# Nanobody substitutions against a Pelotomaculum YlbF family regulator

Target, a YlbF family regulator from Pelotomaculum: MSEAILNKARELGLELSNSKEFQNVREAEMRMMQNPEAQSILQEFYSLQHALQSMQAQGLPLSESQQIEFADCQKRMFNNPYINNFFQAQEKFETILDQVNKIISDFIGIGGGCGSEDECHPGHDCGCGCS

Starting nanobody (VHH), numbered sequentially: QVQLVESGGGSVQAGGSLRLSCAASGQTFGVRVVGWFRQAPGKEREGVAALDIKYGLLYYADSVKGRFTVSLDNAKNTVYLQMNSLKPEDTALYYCAALSRSTQKALEEEKYRYWGQGTQVTVSA

Here is the predicted structure of the unmutated complex.
């Protein structure tokens, strides 16, 4: 029954996977994962993230020094050109996915009337009332 | 479409603690970033804290670093803002907001598409 819908989804998937934006994400990811400095920063970040999650699971508050250490690592991550390029490419591609989802939502009317009386203007869209 | 409901606001004396909750419902699969914002009377709304769910990135305004912590409970689709060492200047209407993509500008309100109605936090001297 839904073969026509699934075929359109496959066509969309192919267009997305062939897009410049997606290929830029893949290239940036490869360069990031091949760079030793970027890898080291990412490993430190995920170690700190796991430590914080463990403290939260125990109900322990985070100290100011722990928050500063995490913020400093995160800043170094975004100052690394390989990691920064990856996140910038990812944001551009995710913007396309967001637009695709909005188109679908507008047609099927799910989400509480953004297409019925909305005046919201994210960019130059139809004016959505959810600002 | 995502609906956000804040809870946990209230009154507390300076030095006290509160935990705000932001429960998300609807089509939450696309939510990437949840941010907390606040607006004190006569002031512009400002970003307080944010969490990038996919990458685990955390963002805090300088005025709350060391005192506020944002966290996620995936099982409940709920993001928390733990507020410790509260000060009278933290008095404000607190909002949670959601964004469907990652951004380094997670404390800028113009990035956010979905907003809750807000919960009042009052800190008396």
């Amino acid at each position: 029954m839904s073969e026509a819908i699934l075929n359109k989804a496959r066509e969309l998937g192919l267009e997305l996977s062939n897009s410049k934006e997606f290929q830029n994400v893949r290239e940036a990811e490869m360069r990031m994962m091949q760079n030793p400095e970027a890898q080291s920063i990412l490993q430190e970040f995920y170690s700190l993230q796991h430590a914080l999650q463990s403290m939260q699971a125990q109900g322990l508050p985070l100290s100011e020094s722990q928050q500063i250490e995490f913020a400093d690592c995160q800043k170094r991550m975004f100052n690394n050109p390989y990691i920064n390029n990856f996140f910038q490419a990812q944001e551009k591609f995710e913007t396309i996915l967001d637009q695709v989802n909005k188109i679908i939502s507008d047609f099927i009317g799910i989400g509480g009337g953004c297409g019925s009386e909305d005046e919201c203007h994210p960019g130059h869209d139809c004016g959505c009332g959810c600002s | 479409q995502v609906q956000l409901v804040e809870s946990g606001g209230g009154s507390v004396q300076a030095g006290g603690s509160l935990r705000l909750s932001c429960a998300a419902s609807g089509q939450t699969f696309g939510v990437r970033v949840v941010g907390w914002f606040r607006q004190a009377p006569g002031k512009e709304r400002e970003g307080v804290a944010a969490l990038d769910i996919k990458y685990g990135l955390l963002y805090y305004a300088d005025s709350v670093k060391g005192r506020f912590t944002v966290s996620l409970d995936n099982a409940k689709n709920t993001v928390y803002l733990q507020m410790n060492s509260l000060k009278p200047e933290d008095t404000a209407l607190y909002y949670c907001a959601a964004l469907s993509r990652s951004t380094q500008k997670a404390l800028e309100e113009e990035k956010y598409r979905y907003w809750g109605q807000g919960t009042q936090v009052t800190v008396s001297a």

All structures and binding effects described here are computed predictions rather than measurements.

## Round 1: L57I

The predicted change in binding for L57I is a decrease. In CDR2, L57 rests against target F45, Q74 and F78. Isoleucine keeps these neighbors and adds M77 and F87, so the contacts do not explain the decline.

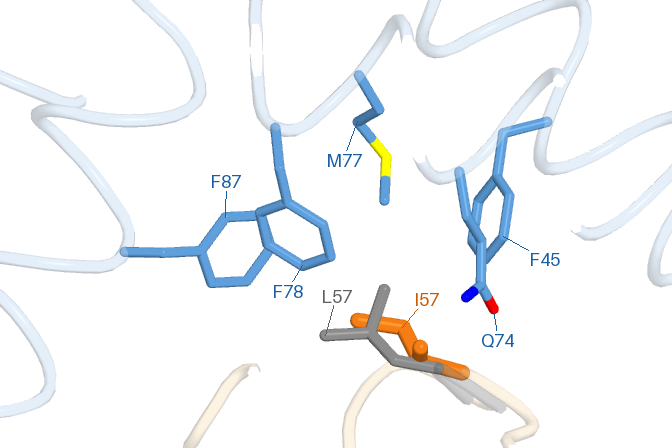
L57I beside target F45, Q74, M77, F78 and F87, with the old side chain gray, the new one orange and target residues blue. In every panel, a dashed line is a polar contact in that particular model; the text counts only contacts that most of the models share.

## Round 2: Y55D and L58M

Y55D with L58M appears strongly detrimental to predicted binding. In CDR2, Y55 lies against target F87 and L58 against F70, with backbone hydrogen bonds to Q49 and Q74, respectively. The variant has no reliable pose. Aspartate may suit the aromatic surface poorly, but the two effects cannot be separated.

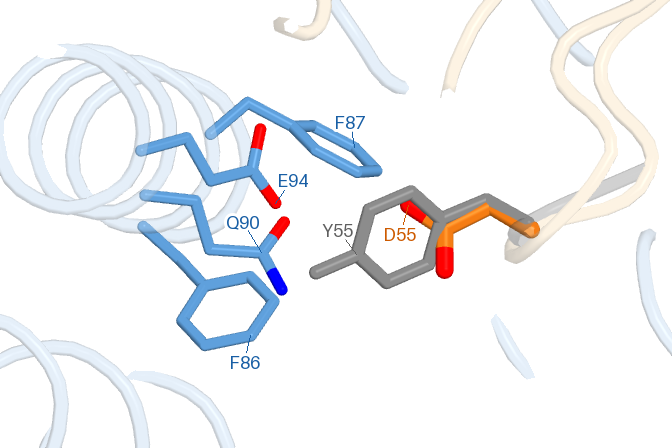
Y55D with target F86, F87, Q90 and E94.

## Round 3: G56Q

For the binder carrying G56Q, modelled association is disfavored relative to the starting design. This CDR2 glycine only grazes the target. Glutamine hydrogen-bonds to target Q49 and Q53, but binder Y55 loses its backbone bond to Q49, suggesting that a side chain here disturbs the loop.

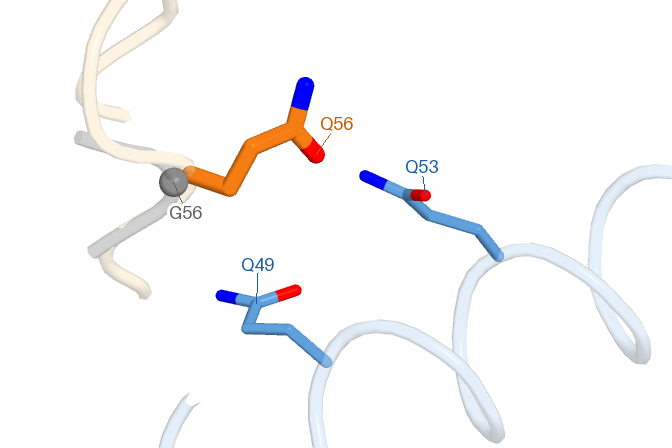
G56Q with target Q49 and Q53.

## Round 4: S102T

Predicted binding increases with S102T. This CDR3 position keeps its backbone hydrogen bond to target E94 and now also packs against Q90 and E91, probably through threonine's extra methyl group. S102T is carried forward.

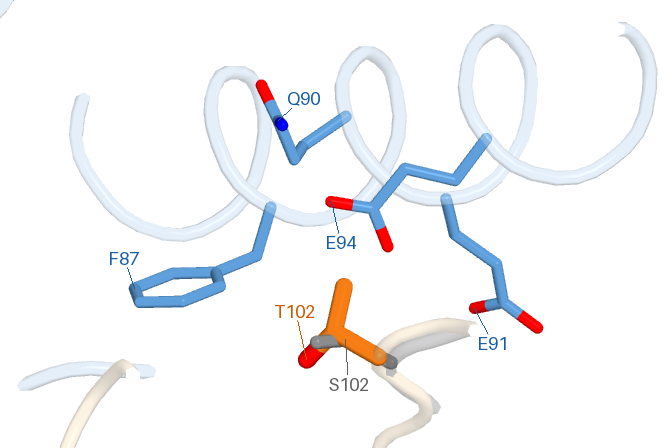
S102T with target F87, Q90, E91 and E94.

## Round 5: L57V and L58T

L57V with L58T appears detrimental to computed binding. V57 no longer reaches target F45 or F87, and T58 loses F70 while keeping the backbone bond to Q74. Framework G66 also loses its bond to target Q67. The shorter, beta-branched side chains probably cover this aromatic surface less well.

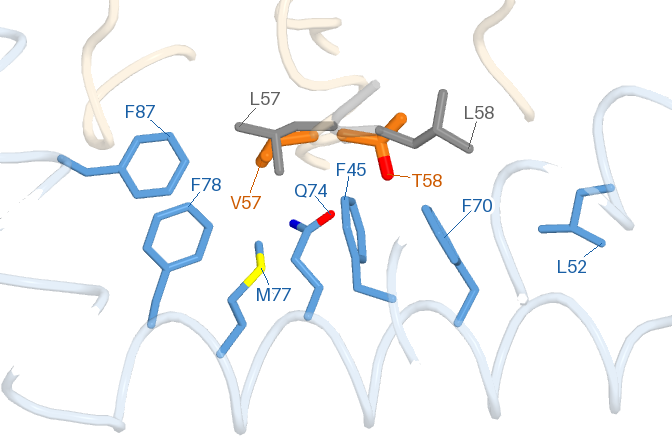
L57V and L58T with target F45, F70, Q74, F78 and F87.

## Round 6: S100K

With S100K, predicted association is disfavored relative to the best design so far. In CDR3, serine's hydrogen bond to target D98 gives way to a lysine salt bridge with D118. The pose shifts, and binder R101, T102 and Q104 lose interactions with target T95, Q90 and N84, respectively. The new ion pair apparently does not repay the displacement.

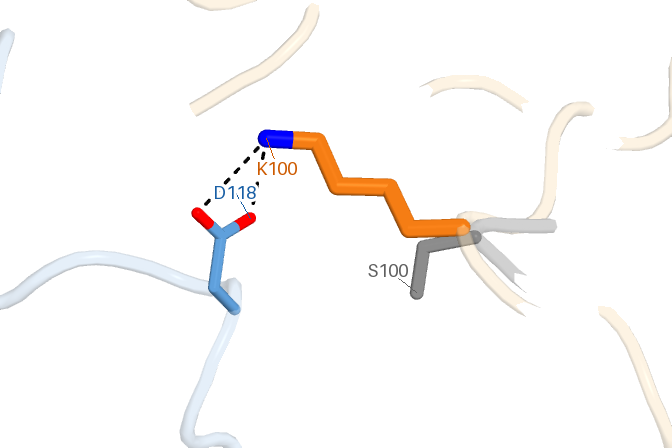
S100K with target D118, the old binder overlaid on the new pose.

## Round 7: Y55E

The computed effect of Y55E is a decrease in binding. Glutamate keeps the backbone bond to target Q49 and the contact with F87, but loses F86. Binder R32 gains a hydrogen bond to target Q90, while R101 loses one to T95. A carboxylate is probably a poor replacement for a ring beside these phenylalanines.

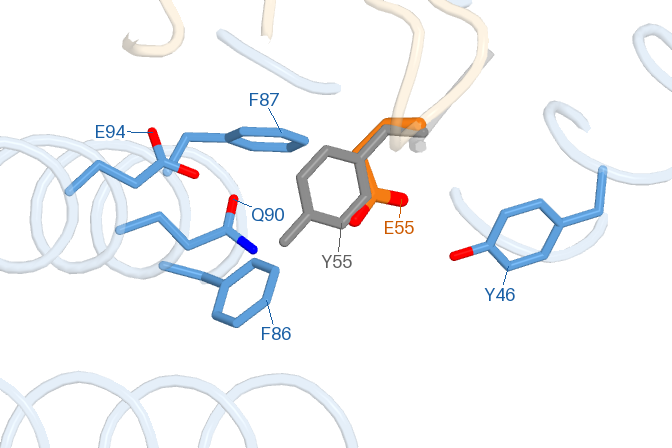
Y55E with target Y46, F86, F87, Q90 and E94.

## Round 8: Y55S

Y55S appears highly detrimental to predicted binding. Tyrosine's contacts with target Q49, F86 and F87 give way to an uncertain pose. Because serine is neutral, the result suggests that bulk matters here, beyond avoiding negative charge.

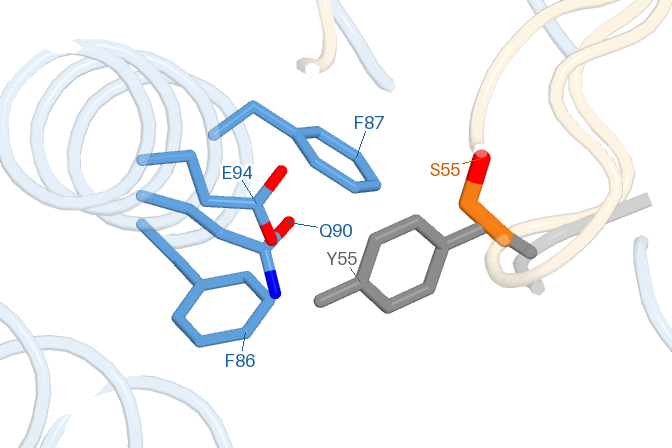
Y55S with target F86, F87, Q90 and E94.

## Round 9: Q104R and R113N

For the binder carrying Q104R and R113N, both in CDR3, modelled association is on par with the best design so far. R104 retains glutamine's contacts with target F78 and N84, adding F87 and a salt bridge to E91. R113 only skims target D98 and K102, and asparagine makes no stable contact. The added interactions bring no net gain, and the pair is not kept.

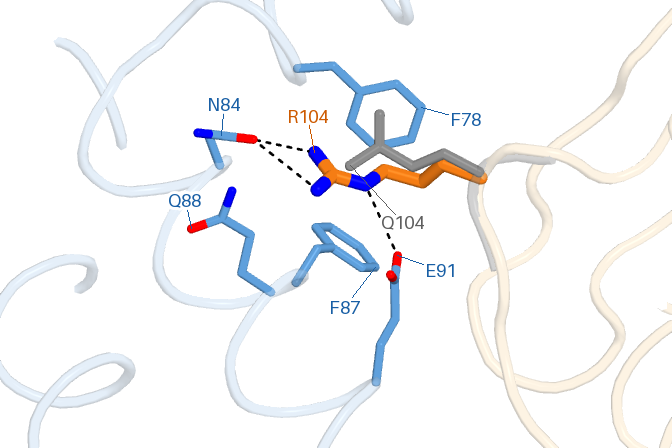
Q104R with target F78, N84, F87, Q88 and E91.

## Round 10: S100I and T102S

Predicted binding falls sharply with S100I and T102S. I100 loses the hydrogen bond to target D98, S102 gives up packing against Q90 and E91, and the pose shifts. Undoing the threonine substitution likely accounts for some of the loss, and bulk at position 100 may add to it.

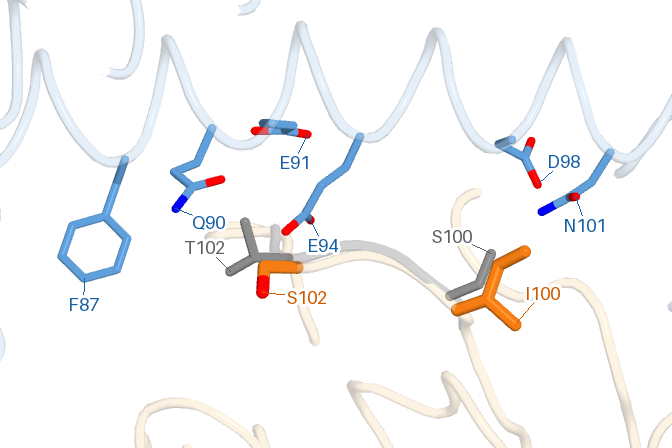
S100I and T102S with target F87, Q90, E91, E94, D98 and N101.

## Round 11: L58Q and Q104M

L58Q with Q104M appears beneficial to predicted binding. Q58 preserves leucine's contacts with target F70 and Q74. M104 trades a hydrogen bond to target N84 for packing against F78, N84, F87 and Q88, a plausible fit for a flexible, nonpolar side chain. Binder Y59 also meets target F78, and K111 forms a salt bridge with E91. Neither substitution can be credited alone, and both are carried forward.

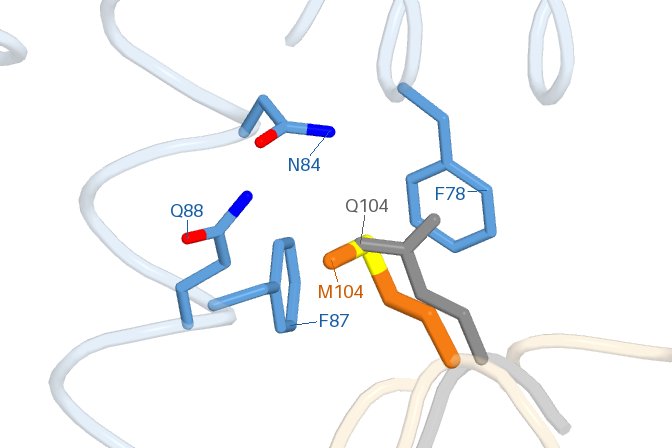
Q104M with target F78, N84, F87 and Q88.

## Round 12: R101Y

With R101Y, computed association is favored over the best design so far. This CDR3 arginine forms a salt bridge with target D98 and a hydrogen bond with T95. Tyrosine gives up both and lies against E91, E94 and D98. Broad contact with this helix may matter more than charge pairing here, despite its acidity. R101Y is retained.

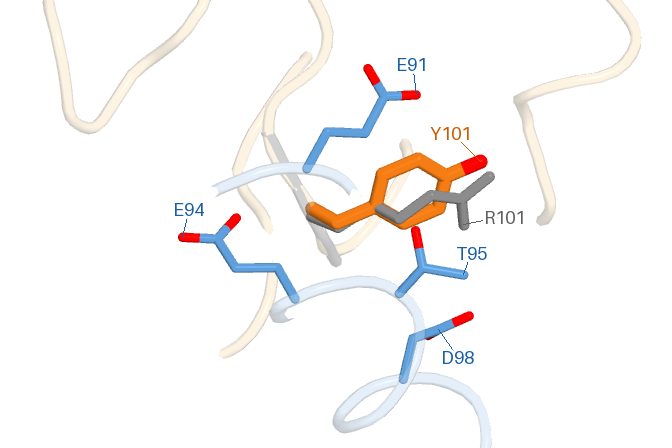
R101Y with target E91, E94, T95 and D98.

## Round 13: Y55M and T102E

The predicted change for Y55M with T102E is a decrease in binding. M55 touches target F45 and F87 but lacks tyrosine's hydrogen bond to Q90. E102 contacts F87, losing Q90 and E94, and the pose shifts. Repulsion from target E91 and E94 could contribute, as could loss of the ring.

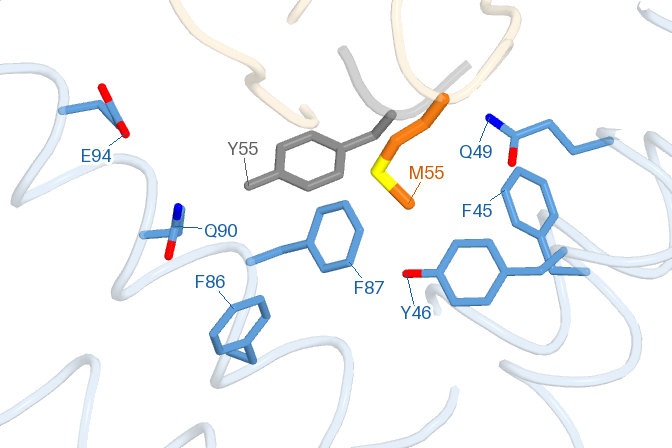
Y55M with target F45, Y46, Q49, F86, F87, Q90 and E94.

## Round 14: S100A

S100A appears inconsequential for modelled binding. Alanine rests against target D98 in place of serine's hydrogen bond, suggesting that the bond is dispensable when the residue stays small. Serine remains for the next round.

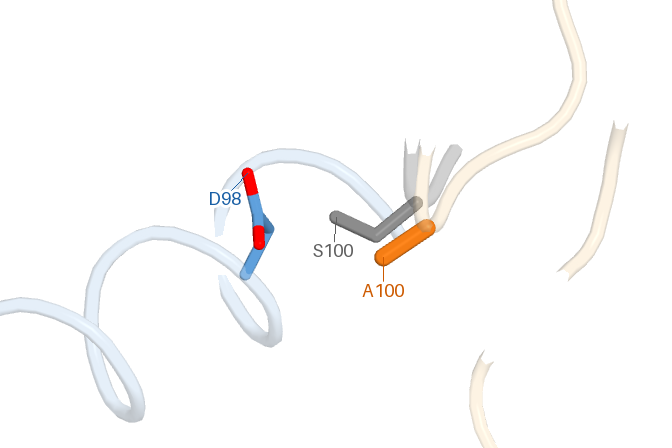
S100A with target D98.

## Round 15: Y55F and R113I

For the binder carrying Y55F and R113I, predicted association is level with the best design so far. F55 packs against target F86, F87 and Q90 without tyrosine's hydrogen bond to Q90. I113 loses the salt bridges that arginine makes with target D98 and E117 in the current model. Unless opposing effects cancel, neither the hydroxyl nor these bridges seem essential. The pair is not adopted.

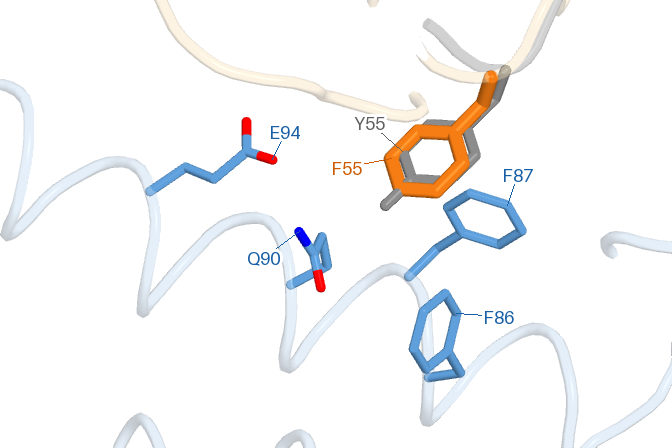
Y55F with target F86, F87, Q90 and E94.

## Round 16: D52N and S100G

Computed binding increases with D52N and S100G. CDR2 position 52 has no stable target contact before or after, and G100 only brushes target E94 and D98, losing serine's hydrogen bond. Nearby contacts rearrange: binder R32, Y55 and T102 gain packing against target E94, Q90 and F87, respectively, while the K111 salt bridge and some T102 and T103 packing disappear. Glycine may let CDR3 settle, or removing a negative charge may help near the acidic helix. The contributions are unresolved, and both substitutions are kept.

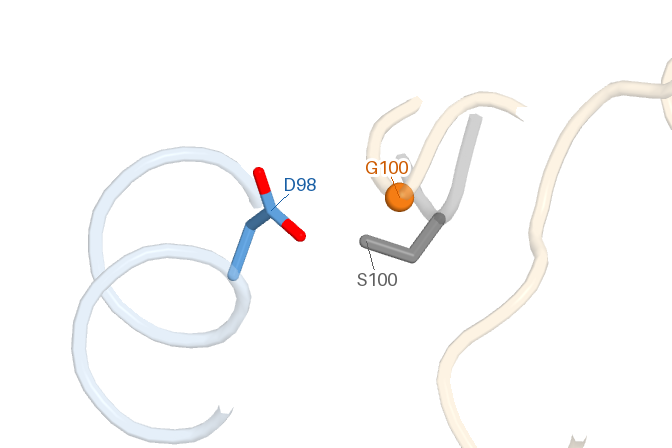
S100G with target D98.

## Final design

The best design overall combines D52N, L58Q, S100G, R101Y, S102T and Q104M. Its predicted binding is far better than that of the starting nanobody, and its interface is modelled with confidence.

Final sequence: QVQLVESGGGSVQAGGSLRLSCAASGQTFGVRVVGWFRQAPGKEREGVAALNIKYGLQYYADSVKGRFTVSLDNAKNTVYLQMNSLKPEDTALYYCAALGYTTMKALEEEKYRYWGQGTQVTVSA

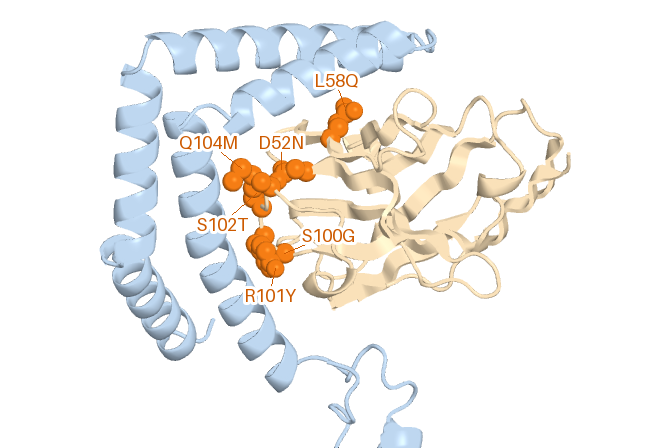
The final complex, with the target pale blue, the binder pale orange and side chains that differ from the start as orange spheres.

## What the predictions favor on this target

The predictions favor covering target F45, F70, F78, F86 and F87. This calls for an aromatic ring at binder position 55, glycine at 56 and leucine at 57. Glutamine at 58 and methionine at 104 are favored as a pair. Backbone hydrogen bonds from binder 55, 58 and framework 66 to target Q49, Q74 and Q67 accompany this packing.

Along the acidic helix bearing target E91, E94 and D98, the models prefer tyrosine at binder 101, threonine at 102 and a small residue at 100. Binder R32 and R113 form salt bridges with E94 and D98 in the final model, although extra ion pairs do not reliably improve predicted binding.

The predictions argue against small or acidic residues at 55, beta-branching at 57 and bulk at 56 or 100. Glutamate at 102 is also suspect, though it is tested only alongside another substitution.